# Reading a nanobody interface on the FtsQ POTRA domain

The surface this nanobody covers runs along an exposed β-strand edge, around a loop and onto a short helix. It belongs to the POTRA domain of the cell division protein FtsQ from Chloroflexus aurantiacus.

Target sequence: FRVQTVEVVGAEFLSPERIVAAVPLRGLPIWLVDEEQAVAPLLTSPFVEEARLTLSLPDRARIVIVER

Starting nanobody: DVQLVESGGGLVQPGGSLRLSCAASGFTSSIAIMGWFRQAPGKEREFIGAINRGGDIIYYAVSEKGRFTISRDNSKNTLYLQMNSLRPEDTAVYYCAASEDEDLPTFRDGSFDYWGQGTLVTVSS

This is the structural model for those sequences.
Amino acid sequence: FRVQTVEVVGAEFLSPERIVAAVPLRGLPIWLVDEEQAVAPLLTSPFVEEARLTLSLPDRARIVIVER
Amino acid sequence: DVQLVESGGGLVQPGGSLRLSCAASGFTSSIAIMGWFRQAPGKEREFIGAINRGGDIIYYAVSEKGRFTISRDNSKNTLYLQMNSLRPEDTAVYYCAASEDEDLPTFRDGSFDYWGQGTLVTVSS
Repeated sequence: FRVQTVEVVGAEFLSPERIVAAVPLRGLPIWLVDEEQAVAPLLTSPFVEEARLTLSLPDRARIVIVER
Repeated sequence: DVQLVESGGGLVQPGGSLRLSCAASGFTSSIAIMGWFRQAPGKEREFIGAINRGGDIIYYAVSEKGRFTISRDNSKNTLYLQMNSLRPEDTAVYYCAASEDEDLPTFRDGSFDYWGQGTLVTVSS
């Protein structure tokens, strides 16, 4: 099972391309993804209040962002 | 030159569902991302969500809270919006939008190059 679809929720003012680039998930085996470590780059932004990653079999990842 | 035509709007009862379609035509190979917006009477146009060309990256605004699903059919150059558990506050004109540039600065209406005419959705008993 590999990540094929990435959903991003809550990004209205942040650059969509930068969010996806900061959390490069496509093609990774789901069991290799550390959910907390994967979103850590997003939390370095002063415009991000919270970020969470949820993985769903067989191939989905969902990133939820709370903007400041 | 790209043209977008929305369809599927109409009158629906609260709790109901609708599926909107947006057919893209013209020089559609230039489209990198497509999205949905809506505008309720007296309000500013609001971002709902967007999907990239490959269909593998999907963006949603927080306000939709899982009731809406965006998809596309690459063989038909058609974007879809599935709306479930509709409420009276979902009443709006729904617009399809497209951009040639995947490096959008934001998901605001100024970031999109092409717009459809809109399709009216009315949620009322």

All structures and binding outcomes here are predicted by computation, and none is measured. Residues are numbered sequentially along each chain, without an antibody numbering scheme.

At the start, the nanobody's D56, I58 and Y60, in and just after CDR2, form backbone hydrogen bonds along the target strand. CDR3 lies against the loop and helix, near target E12, F13 and P16. Each variant is built from and compared with the baseline, the best design so far.

## Y59->R

Q: What happens when arginine replaces this CDR2 tyrosine?

A: Y59->R underperforms badly in silico. The tyrosine rests against target V8, P16 and V20, whereas the variant cannot be placed reliably on the target. A flexible, charged side chain probably suits this nonpolar patch poorly.

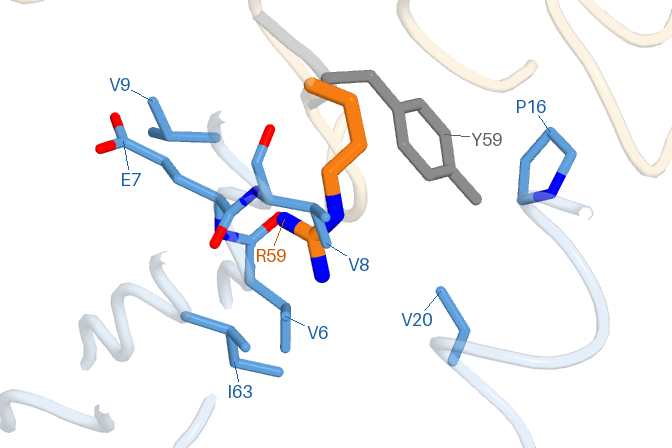
Y59->R laid onto the baseline pose, with the old side chain gray, the new one orange and target residues, including V8, P16 and V20, blue. Here and below, any dashes link polar atoms that lie close in one sampled model; the discussion ignores those that don't recur across predictions.

## I58->V

Q: How does the design respond to one less methyl group at CDR2 position 58?

A: I58->V is expected to be a weaker binder. Valine keeps the backbone hydrogen bonds to target V6 and V8 but loses isoleucine's contact with T5. That loss may contribute, though it does not establish that the contact is essential.

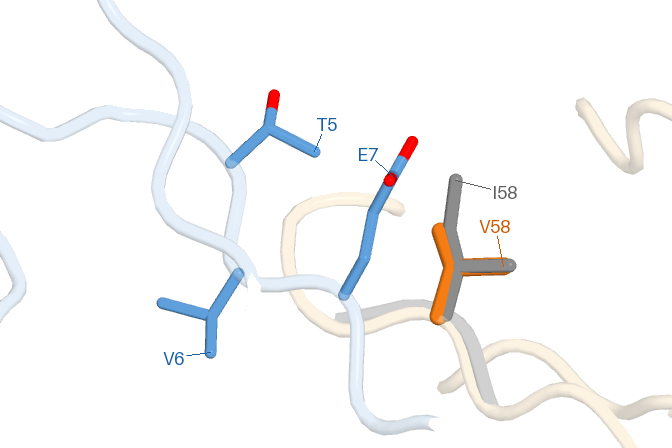
I58->V beside target T5, V6 and E7.

## F107->L

Q: What comes of exchanging this CDR3 phenylalanine for leucine?

A: F107->L outperforms the starting design in silico and becomes the baseline. Leucine retains the backbone hydrogen bond to target E12 and the contact with P16, and also packs against E12. Nearby, binder L104 gains a backbone hydrogen bond to target S15. The smaller side chain may let CDR3 settle closer.

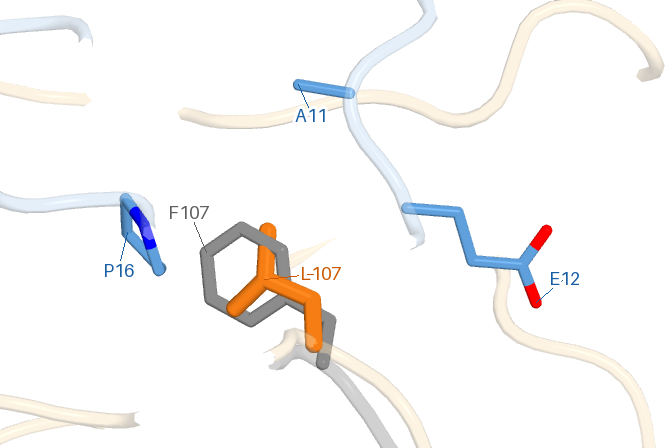
F107->L with target A11, E12 and P16.

## I57->F

Q: How does an aromatic ring fare at CDR2 position 57?

A: A much weaker binder is expected from I57->F. Isoleucine touches target V20, but with phenylalanine no dependable binding arrangement emerges. The ring may be too bulky to fit beside the paired strands without disturbing its neighbours.

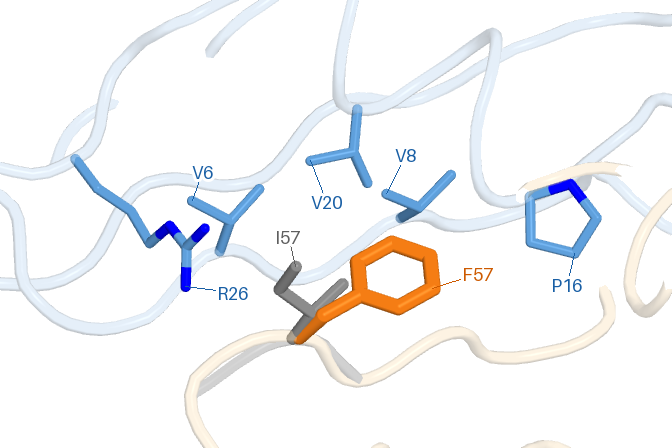
I57->F laid onto the baseline pose, near target V6, V8, P16, V20 and R26.

## R108->F

Q: What if this CDR3 arginine becomes phenylalanine?

A: In silico, R108->F underperforms by a wide margin. Arginine forms a salt bridge with target E12 and lies against F13, while phenylalanine makes no lasting contact. Binder Y59 also loses its hydrogen bond to the target P16 backbone and its V20 contact, and binder L104 loses its bond to target S15. Arginine's reach and charge probably help secure the loop.

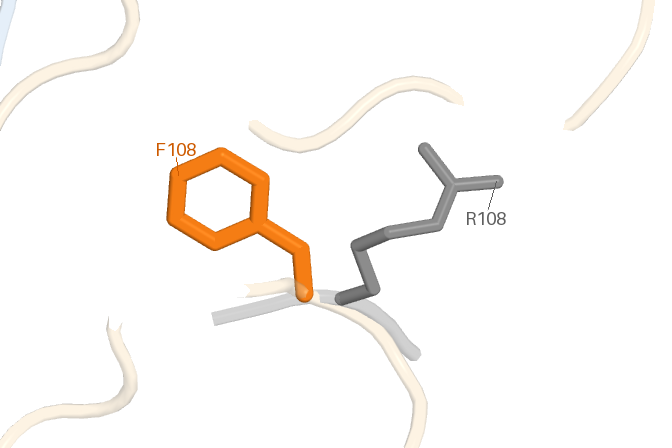
R108->F, with the old binder laid onto the new pose and no target residue close enough to draw.

## L104->V/L107->I

Q: What follows when two CDR3 leucines become β-branched residues?

A: L104->V/L107->I underperforms the baseline in silico. Position 104 loses its backbone hydrogen bond to target S15 and now only grazes P16. Position 107 still touches target E12 but gives up its backbone bond there and its P16 contact. Binder Y59 loses its bond to target P16 and its V20 contact too. Branching near the backbone may reshape the loop, but the two effects cannot be separated.

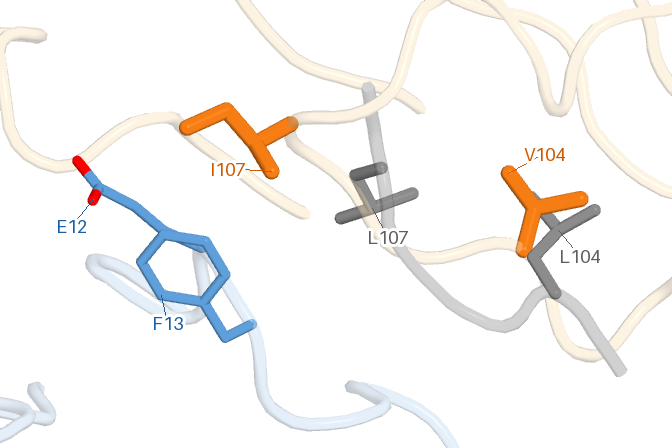
L104->V/L107->I near target E12 and F13, with the old binder laid onto the new pose.

## L104->I

Q: And what does isoleucine do at position 104, on its own?

A: L104->I performs about level with the baseline in silico, so leucine stays. Isoleucine preserves the packing against target P16, although the backbone hydrogen bond to S15 disappears. This suggests that the nonpolar contact matters more than that particular bond.

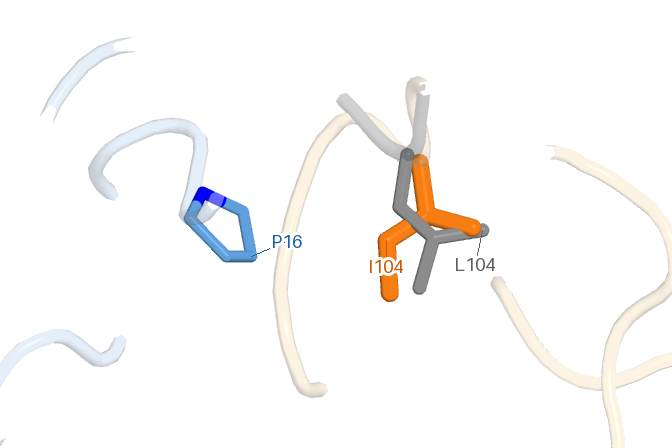
L104->I beside target P16.

## I57->Y

Q: How does tyrosine compare with isoleucine at position 57?

A: I57->Y is expected to be a far weaker binder. Tyrosine reaches target V6 and R26 in addition to V20. However, binder Y59 loses its hydrogen bond to target P16 and its V20 contact, and binder L107 loses its backbone bond to target E12. As with phenylalanine, the ring seems to unsettle the wider interface, so extra local contacts can mislead.

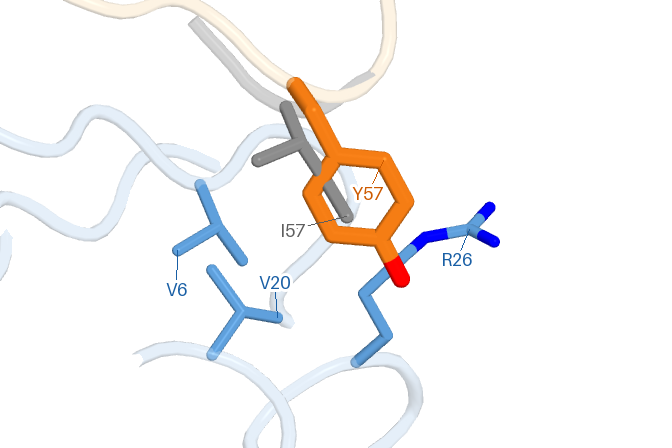
I57->Y among target V6, V20 and R26.

## P105->S

Q: What is the effect of serine in place of the CDR3 proline?

A: P105->S underperforms in silico. Proline only brushes target F13, L14 and S15, whereas serine rests on S15 and the binder shifts. Binder Y59 trades its bond to target P16 and its V20 contact for interactions with A11. Binder V62 meets target E12, and binder Y60 loses its backbone bond to target G10. Proline's value may lie in restraining the loop.

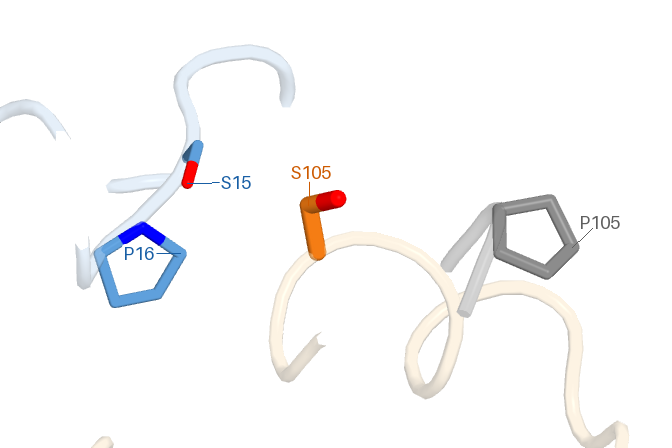
P105->S near target S15 and P16, with the old binder laid onto the new pose.

## L104->G

Q: What happens when position 104 has no side chain?

A: With L104->G, the design is expected to be a much weaker binder. Leucine covers target P16 and bonds through its backbone to S15, but the glycine variant has no reliably predicted placement. Glycine removes nonpolar surface and adds flexibility, and either could be responsible.

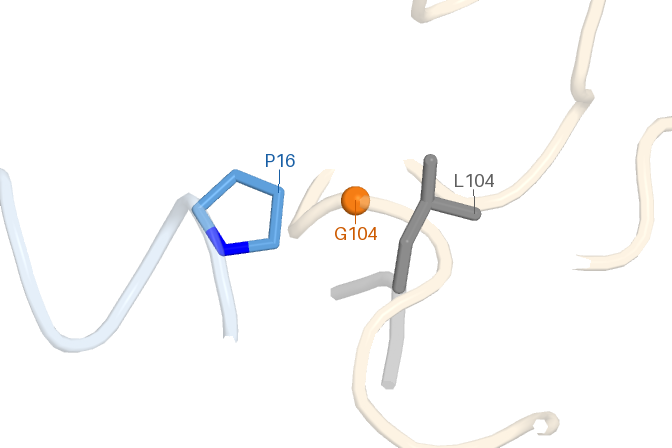
L104->G laid onto the baseline pose beside target P16.

## D103->E

Q: How does a longer acidic side chain fare at CDR3 position 103?

A: D103->E underperforms the baseline in silico. Both residues place a negative charge near target E17, but only aspartate packs against it. Hydrogen bonds from binder Y59, L104 and L107 to target P16, S15 and E12, respectively, also vanish. The extra length probably disturbs the loop without relieving the repulsion.

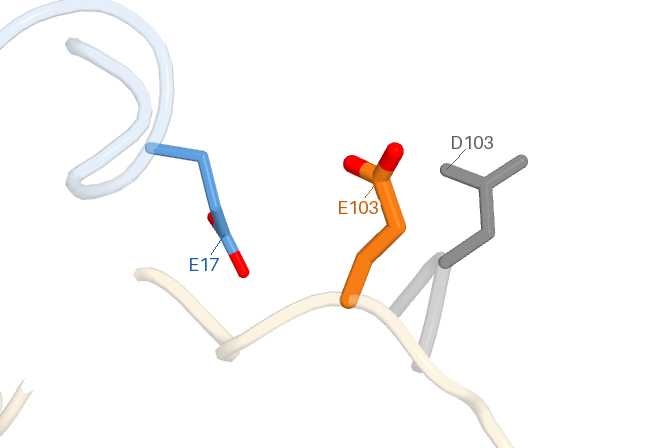
D103->E near target E17, with the old binder laid onto the new pose.

## D56->G

Q: What does glycine do in place of this CDR2 aspartate?

A: D56->G underperforms heavily in silico. The backbone hydrogen bond to target V6 survives, but the salt bridge and packing with R26 are gone. Binder Y59 loses its bond to target P16 and its V20 contact, while binder L104 comes off target P16. The charge pair likely anchors this end of the interface.

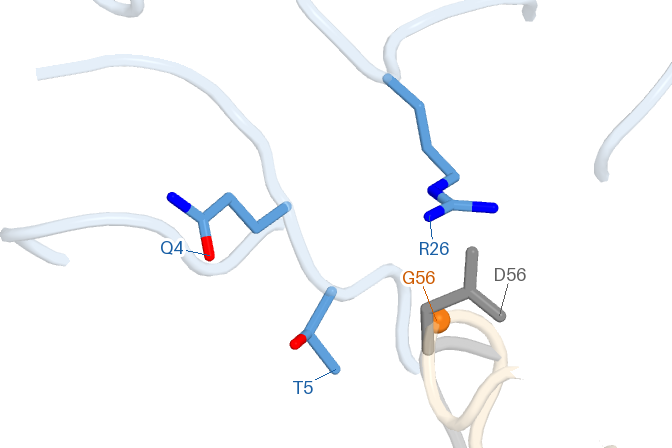
D56->G with target Q4, T5 and R26.

## E100->L

Q: What results from turning this CDR3 glutamate into leucine?

A: E100->L is expected to be a stronger binder and joins F107->L in the baseline. Neither side chain touches the target consistently, so direct contacts do not explain the gain. Binder P105 does acquire a backbone hydrogen bond with target S15, which hints at an indirect effect on loop shape.

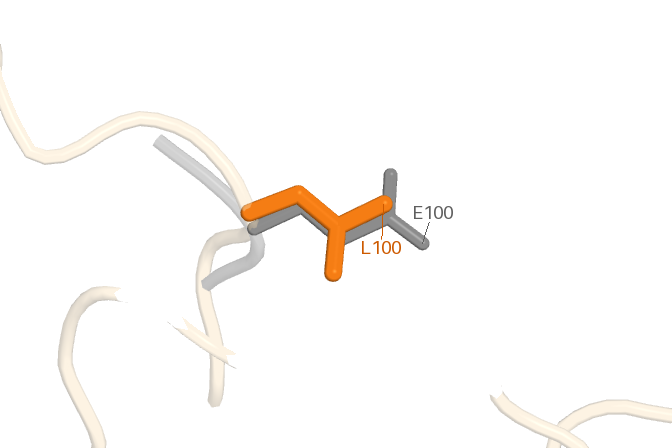
E100->L, with no target residue close enough to draw.

## R108->Y

Q: How does tyrosine fare at position 108?

A: R108->Y greatly underperforms in silico. In this baseline arginine lies against target F13, and tyrosine finds no steady partner. Binder L104 loses its contact with target P16, and binder P105 its bond to target S15. With phenylalanine and tyrosine alike, a ring appears unable to do the job of arginine's long, flexible side chain.

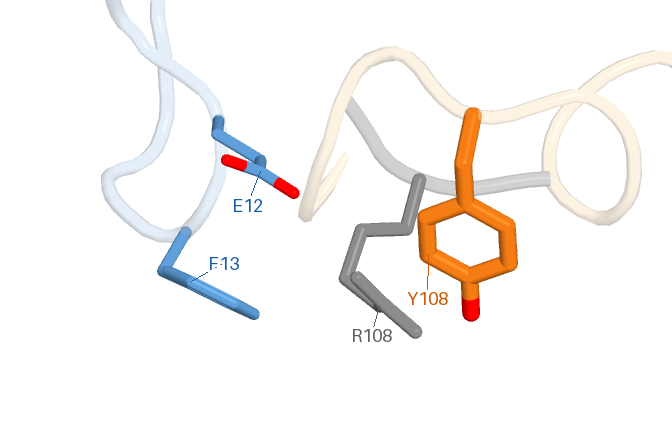
R108->Y near target E12 and F13.

## I58->K/L107->F

Q: What if lysine enters at 58 while phenylalanine returns to 107?

A: A far weaker binder is expected from I58->K/L107->F. Position 58 keeps its backbone bonds to target V6 and V8, and position 107 keeps its bond to target E12 and its P16 contact. Binder Y60 gains contact with target V9, but binder Y59 and P105 lose their bonds to target P16 and S15. The earlier advantage of leucine makes phenylalanine a suspect, although this variant isolates neither replacement.

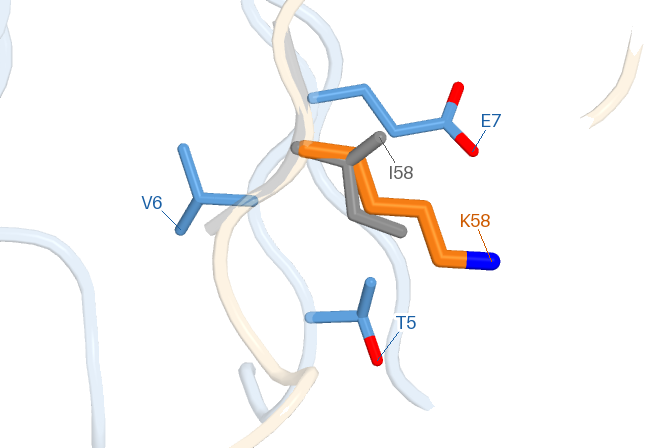
The I58->K replacement of this pair, beside target T5, V6 and E7.

## I33->Y/I58->K

Q: What if the same lysine is paired with tyrosine at CDR1 position 33?

A: I33->Y/I58->K outperforms the baseline in silico, and both replacements are kept. Where binder I33 has no lasting contact, tyrosine lies against target P16 and E17 and hydrogen-bonds to E17. Binder K58 preserves the backbone pairing with target V6 and V8. Binder I57 also gains contact with target V6, and binder L104 a backbone bond to target E17. Tyrosine's reach to the helix is a plausible explanation, but it is not tested alone, so the credit belongs to the pair.

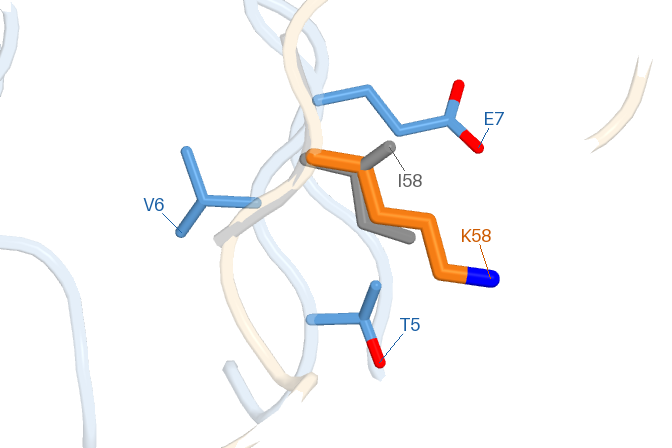
The I58->K replacement of I33->Y/I58->K, with target T5, V6 and E7.

## Y59->E

Q: How does the design respond to glutamate at position 59?

A: Y59->E is expected to be a much weaker binder. Tyrosine contacts target V8 and P16 and hydrogen-bonds to the P16 backbone, while the variant yields no trustworthy pose. Charges of both signs fare poorly here, probably because they are costly to bury against nonpolar residues.

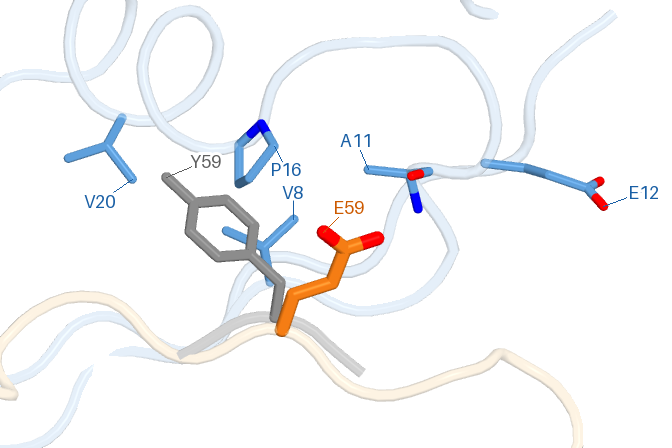
Y59->E laid onto the baseline pose, near target V8, A11, E12, P16 and V20.

## L107->R/R108->F

Q: What happens with arginine at 107 and phenylalanine at 108?

A: L107->R/R108->F underperforms severely in silico. In the baseline, L107 bonds to the target E12 backbone and touches P16, while binder R108 lies against target E12 and F13 and forms a salt bridge with E12. The variant cannot be positioned with confidence. Moving the charge one residue along apparently does not compensate for losing R108, though each replacement's share is unknown.

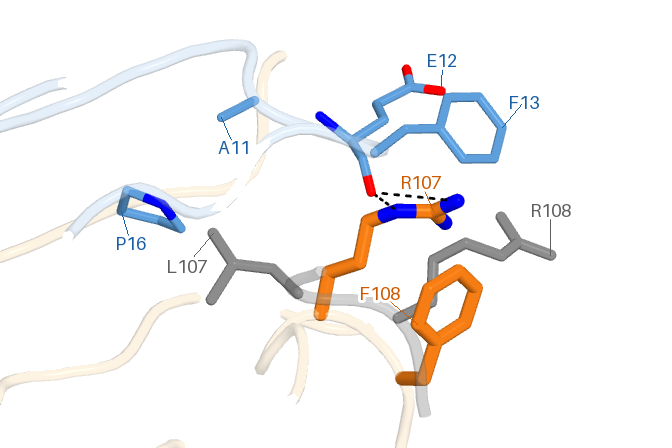
L107->R/R108->F near target A11, E12, F13 and P16.

## The resulting design

The best design overall carries I33->Y/I58->K/E100->L/F107->L. It is expected to be a far stronger binder than the starting nanobody, and its interface is predicted with confidence.

Final sequence: DVQLVESGGGLVQPGGSLRLSCAASGFTSSIAYMGWFRQAPGKEREFIGAINRGGDIKYYAVSEKGRFTISRDNSKNTLYLQMNSLRPEDTAVYYCAASLDEDLPTLRDGSFDYWGQGTLVTVSS

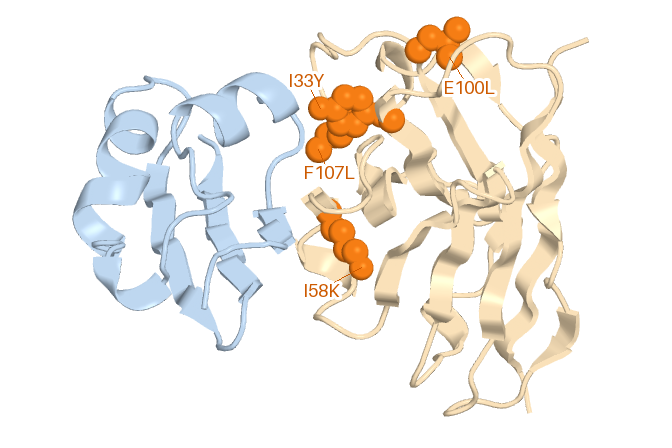
The whole final complex, with the target pale blue, the binder pale orange and side chains that differ from the start as orange spheres.

## What this target wants from a binder

Along the strand edge, the predictions favor backbone pairing of binder positions 56, 58 and 60 with target V6, V8 and G10. They favor aspartate at 56 opposite target R26, a compact aliphatic residue at 57 against target V6 and V20, and tyrosine at 59 over target V8 and P16. Position 58 accepts isoleucine, or lysine alongside Y33, while valine does less well than isoleucine.

At the loop and helix, they favor nonpolar cover for target P16, from leucine or isoleucine at binder position 104 and leucine at 107. Proline is preferred at 105, and arginine at 108 beside target E12 and F13. In the best design, binder Y33 reaches target P16 and E17, and binder L100 seems to help indirectly.

The predictions argue against charge at binder position 59, aromatic rings at 57 or 108, glycine at 56 or 104, and a longer acid at 103. Many underperforming variants lose contacts away from the replaced residue, especially at binder Y59, so each replacement is best judged across the whole interface.